The binder, an antibody Fv, covered an arginine-rich patch of strands and loops on a peptidase C39-like domain-containing protein from Bacteroidota. Every structure and change in binding described here was computed, and none was measured.

Target: MKPIITIDHRVQLFAQPTDMTCWSAATTMLFGNRMSVGAGGARLSRRGGLNGSYQNIGAFARAHGLTIHAPQSWHVHRLIELLRNGPVVMMGHRPTGHAVVIGAVESDGTPERTYLKIFDPWPVNSGLIRRRMPYDVMMRKYPMTTRYMLQRPGAVRSHSFSENLFSGTFSN

Starting design: VH: QVQLVQSGAEVKKPGSSVKVSCKASGYTFTDSEYHWVRQAPGQGLEWIGYIIYAYGVTEYNQKFKDKATITADESTNTAYMELSSLRSEDTAVYYCARIYNEFSYWGQGTLVTVSS VL: DIQMTQSPSTLSASVGDRVTITCSASSSINNLHWYQQKPGKAPKLLIYTISNRASGVPARFSGSGSGTEFTLTISSLQPDDFATYYCHQEGFPTDTFGQGTKVEVK

Numbering runs sequentially along each chain, without an antibody scheme. Binder residues are marked heavy or light, and all others are the target's. At the start, the heavy chain lay along the strand carrying Arg130, Arg131 and Arg132, while the light chain reached toward Asp8, Arg10 and Lys117. Each round altered the best design so far, called the parent.

## Round 1: heavy E102Y

Heavy Glu102, in CDR-H3, had no steady contact with the target. The model predicted improved binding for E102Y, which became the parent. The tyrosine rested against Ser126, and heavy Asn101 gained contact with Ile129. The ring probably gave this loop a surface to lean on that glutamate had not.

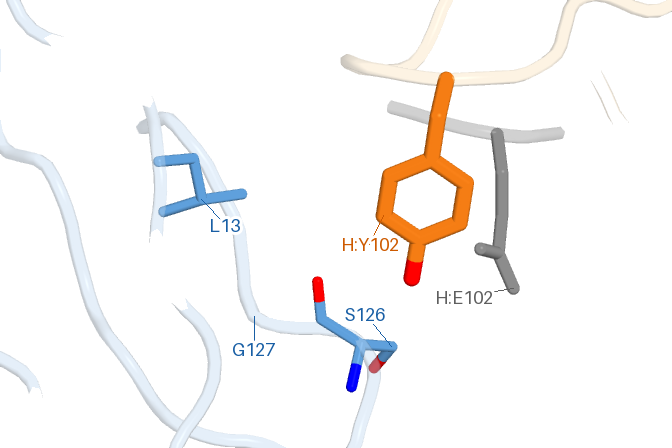
Heavy E102Y near Leu13, Ser126 and Gly127, with the old side chain gray, the new one orange and target residues blue. Here and below, any dashes link polar atoms that lie close in one sampled model; some don't hold up in repeat predictions, and the text doesn't count them.

## Round 2: heavy Y50F

Heavy Tyr50, in CDR-H2, lay against Arg131. The Y50F variant seemed, in the prediction, to bind about as strongly as the parent, which was retained. Phenylalanine kept the Arg131 contact, suggesting that the hydroxyl added little.

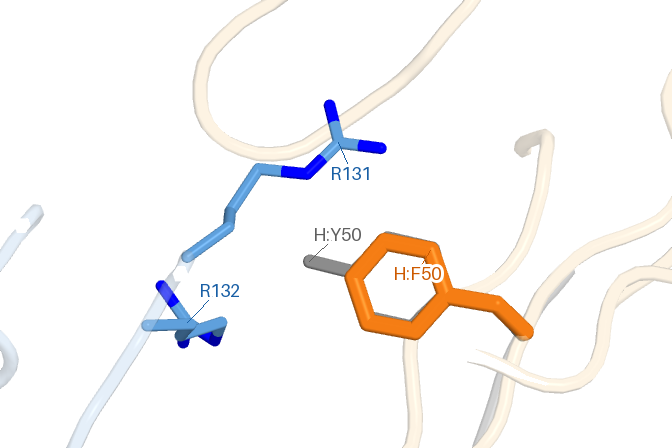
Heavy Y50F beside Arg131 and Arg132.

## Round 3: heavy Y50P and N101S, light N31T

Heavy Tyr50 touched Arg131, heavy Asn101 touched Ile129, and light Asn31 had no stable partner. Together, the swaps seemed to diminish predicted affinity sharply and were dropped. The binder could not be placed reliably, so no contacts explained the loss, and no single swap could be blamed.

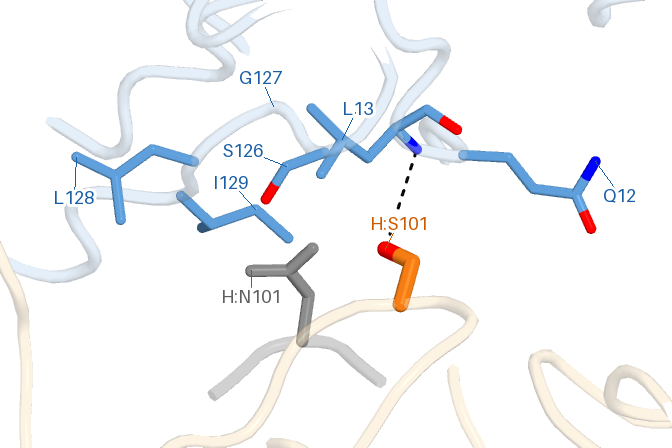
Heavy N101S near Gln12, Leu13 and the Ser126 to Ile129 stretch.

## Round 4: heavy Y50E

This swap replaced the ring against Arg131 with an acid. In predicted binding, the Y50E variant was severely impaired, and the parent stayed. No trustworthy pose emerged. Although glutamate can pair with arginine, it apparently could not replace a flat aromatic face here.

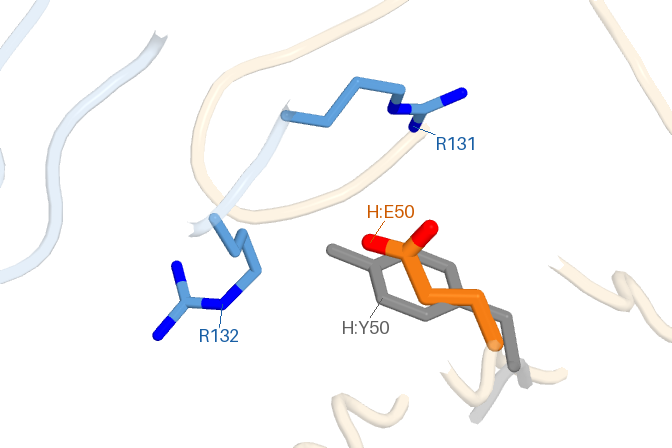
Heavy Y50E beside Arg131 and Arg132.

## Round 5: heavy T58I, light N52D and P93R

Heavy Thr58 had no steady contact, light Asn52 grazed Gln12, and light Pro93 sat against Glu106 and Arg132. This trio was predicted to bind more tightly and became the parent.

Heavy Ile58 still had no partner, light Asp52 hydrogen-bonded to Gln12, and light Arg93 lay against Arg132 despite their like charges. Heavy Asn101 now touched Leu128 and bonded to the backbone of Gly127 and Ile129. The new hydrogen bonds may have helped, but no swap could be credited alone.

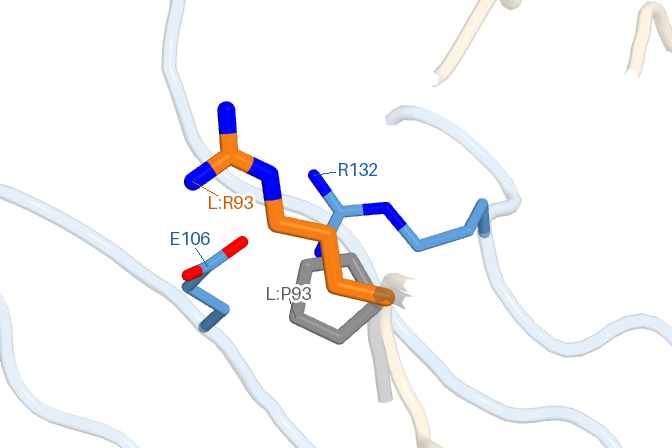
Light P93R beside Glu106 and Arg132.

## Round 6: heavy N101R, light N30D and F92L

Heavy Asn101 held the Gly127 to Ile129 stretch. Light Asn30 bonded to Asp8's backbone and touched Arg10, while light Phe92 nestled among Ala104 to Glu106, Tyr115 to Lys117 and Arg132. The model indicated greatly impaired binding, and the swaps were discarded.

The pose shifted. Heavy Arg101 only brushed Ile129, light Asp30 sat near the like-charged Asp8, and light Leu92 covered less of the patch. Any of these might have contributed.

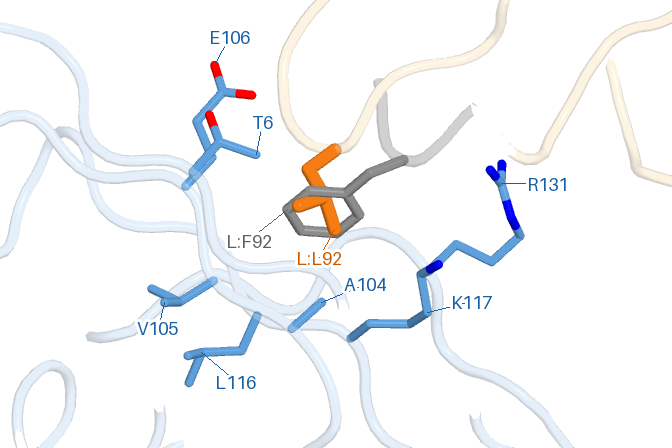
Light F92L among Thr6, Ala104 to Glu106, Leu116, Lys117 and Arg131.

## Round 7: heavy E33P

Heavy Glu33, in CDR-H1, formed a salt bridge with Arg131. The E33P variant appeared to match the parent in modelled binding and was not adopted. Proline hardly reached Arg131, and heavy Asn101 lost its hold on Gly127 to Ile129. However, heavy Tyr50 and the light Phe92 backbone gained hydrogen bonds to Arg131, perhaps compensating.

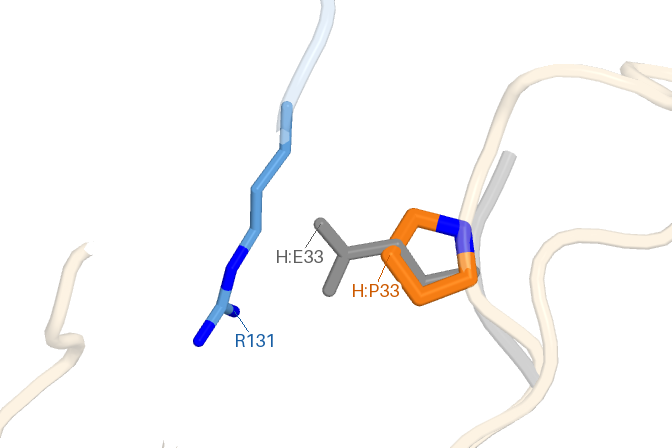
Heavy E33P beside Arg131.

## Round 8: heavy S32W

Heavy Ser32 made no lasting contact. S32W seemed to leave predicted affinity intact, and the parent stood. Tryptophan found no steady partner either, so its bulk presumably went unused.

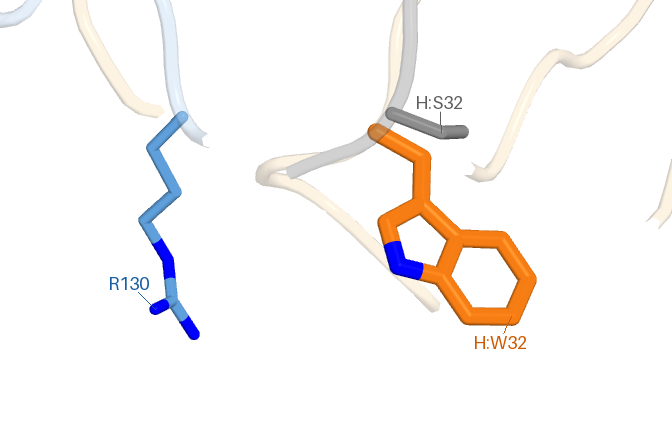
Heavy S32W near Arg130.

## Round 9: heavy V57E

Heavy Val57, in CDR-H2, lightly touched Tyr115, Arg132 and Pro134. Predicted binding was essentially unchanged for V57E, which was set aside. The glutamate met Tyr115 and formed a salt bridge with Arg132. That arginine already paired with heavy Glu59, so a second acid may have only repaid the cost of shedding its water.

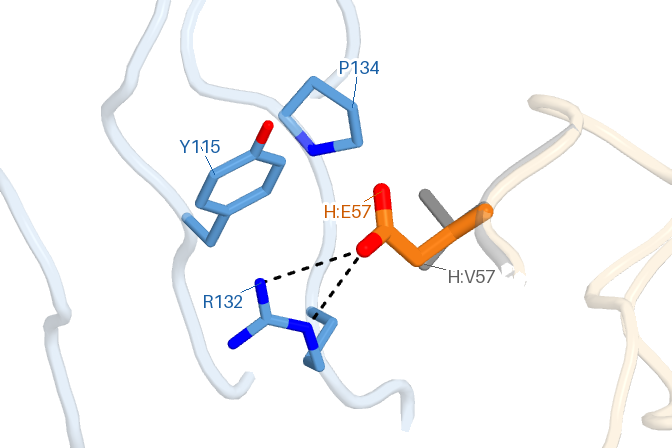
Heavy V57E among Tyr115, Arg132 and Pro134.

## Round 10: heavy D31S, E59L and Y100M

Heavy Asp31 and heavy Glu59 formed salt bridges with Arg130 and Arg132 respectively, and heavy Tyr100 leaned on Leu128. This combination was expected to bind far more loosely and was dropped. The model found no dependable placement. Removing two charge pairs and a ring at once was a plausible cause, though their shares remained unknown.

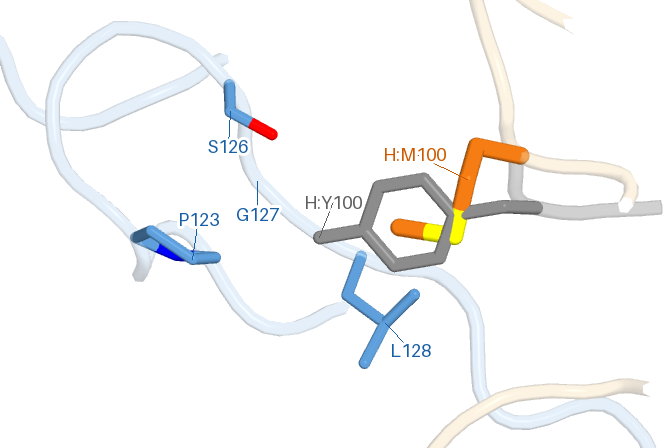
Heavy Y100M near Pro123, Ser126, Gly127 and Leu128.

## Round 11: heavy S32T and Y55N, light N30R

Heavy Ser32 had no regular partner, heavy Tyr55 covered Arg130, Met133, Pro134 and Val137, and light Asn30 met Asp8 and Arg10. The model predicted impaired binding, so the parent stayed.

Heavy Thr32 reached Leu128, and light Arg30 kept both partners. Heavy Asn55 bonded to Arg131's backbone but retained only Pro134 of the tyrosine's contacts. Lost hydrophobic cover could explain the decline, as could added positive charge near Arg10.

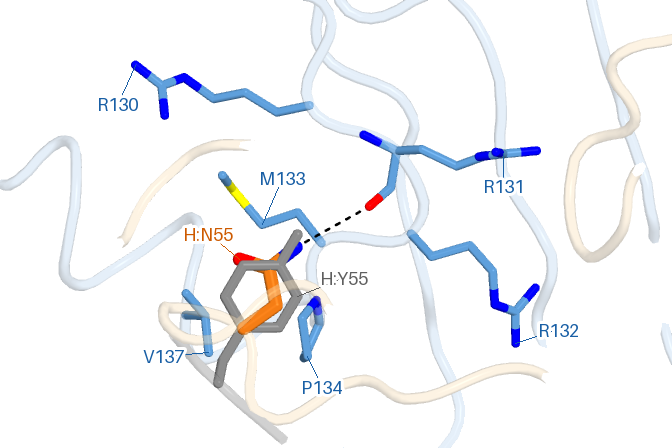
Heavy Y55N near Arg130 to Pro134 and Val137.

## Round 12: heavy Y50Q

Here heavy Tyr50, still against Arg131, gave way to a neutral amide. The Y50Q variant seemed to bind less strongly than the parent in the model and was not kept. Glutamine scarcely met Arg131, and light Thr49's new contacts with Arg10 apparently did not make up for it. Arginine's flat, charged end often lies well against a ring, which glutamine lacks.

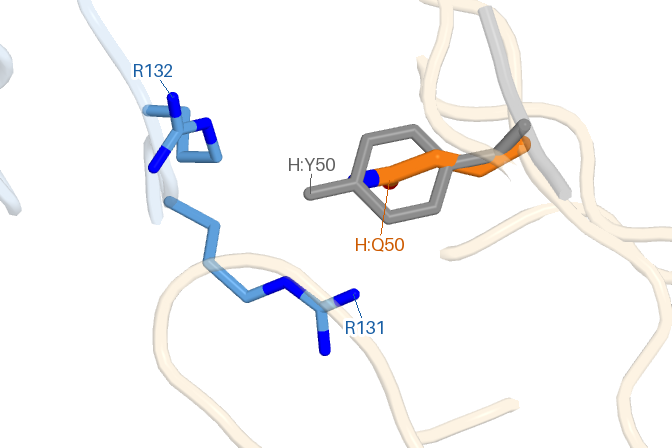
Heavy Y50Q beside Arg131 and Arg132.

## Round 13: light N30D

Light Asn30, in CDR-L1, bonded to Asp8's backbone and touched Arg10. On its own, N30D seemed to enhance predicted affinity, and it became the parent.

The aspartate formed salt bridges with Arg10 and Lys117, touched Phe119 and bonded to Val11's backbone. An acid between two basic groups probably suited this site. The same swap had sat near Asp8 in round 6's shifted pose, so that loss likely depended on its companions.

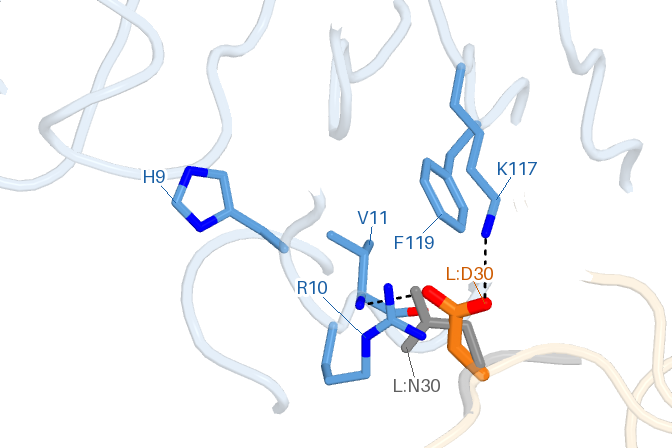
Light N30D near His9, Arg10, Val11, Lys117 and Phe119, with the old binder overlaid on the new pose.

## Round 14: heavy Y50D

This swap put a short acid in place of the ring against Arg131. In computed binding, the Y50D variant was heavily impaired, and it was discarded. Aspartate formed salt bridges with both Arg131 and Arg132, but heavy Glu59 lost its bridge to Arg132. As with glutamate, charge seemed a poor substitute for an aromatic surface.

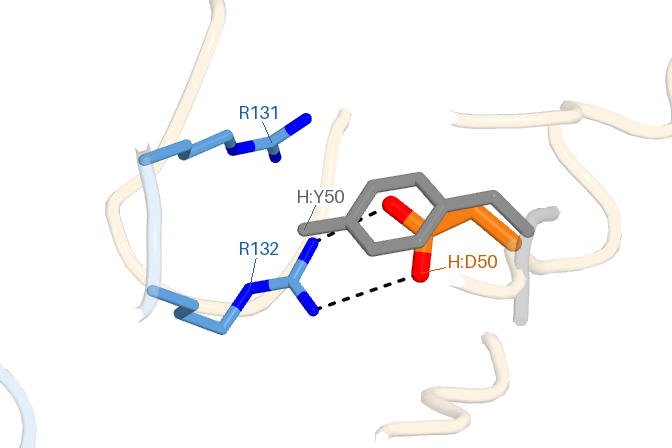
Heavy Y50D beside Arg131 and Arg132.

## Round 15: light G91R

Light Gly91, in CDR-L3, hydrogen-bonded to Arg131 through its backbone. G91R was predicted to bind much more loosely, and the parent remained. The pose shifted, the new arginine merely skimmed Thr6, and heavy Tyr50 moved from Arg131 to Arg132. A large positive side chain probably could not fit so near Arg131.

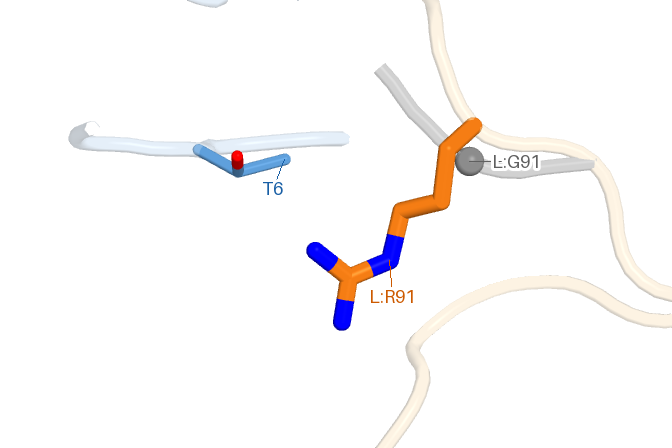
Light G91R near Thr6, with the old binder overlaid on the new pose.

## The best design

The round 13 design was the best overall, carrying heavy E102Y and T58I with light N30D, N52D and P93R. Its interface was modelled confidently, and its predicted binding was far better than the starting design's.

Final design: VH: QVQLVQSGAEVKKPGSSVKVSCKASGYTFTDSEYHWVRQAPGQGLEWIGYIIYAYGVIEYNQKFKDKATITADESTNTAYMELSSLRSEDTAVYYCARIYNYFSYWGQGTLVTVSS VL: DIQMTQSPSTLSASVGDRVTITCSASSSIDNLHWYQQKPGKAPKLLIYTISDRASGVPARFSGSGSGTEFTLTISSLQPDDFATYYCHQEGFRTDTFGQGTKVEVK

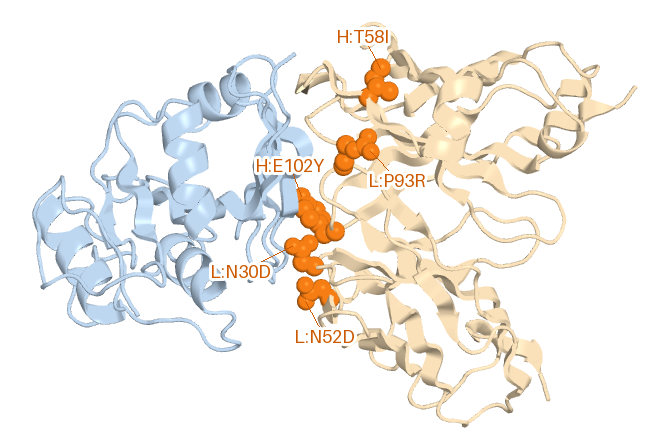
The whole final complex, with the target pale blue, the binder pale orange and side chains that differ from the start as orange spheres.

## What the target wanted

The predictions favored an aromatic ring at heavy 50 and glycine over arginine at light 91, both facing Arg131. They also favored aspartate at light 30, between Arg10 and Lys117, and tyrosine at heavy 102, against Pro123 and Ser126.

Light Phe92 and heavy Tyr55 supplied broad aromatic cover, heavy Tyr100 and Asn101 met Leu128, and heavy Asp31 and Glu59 paired with Arg130 and Arg132. These looked worth keeping, although they were only changed in groups. Heavy 32, 33 and 57 tolerated the single swaps tried.

The predictions argued against acids or glutamine at heavy 50, a bulky positive group at light 91, and stripping several established contacts together. Even on this basic surface, a new salt bridge brought no assured gain, and it did not make up for losing the ring against Arg131.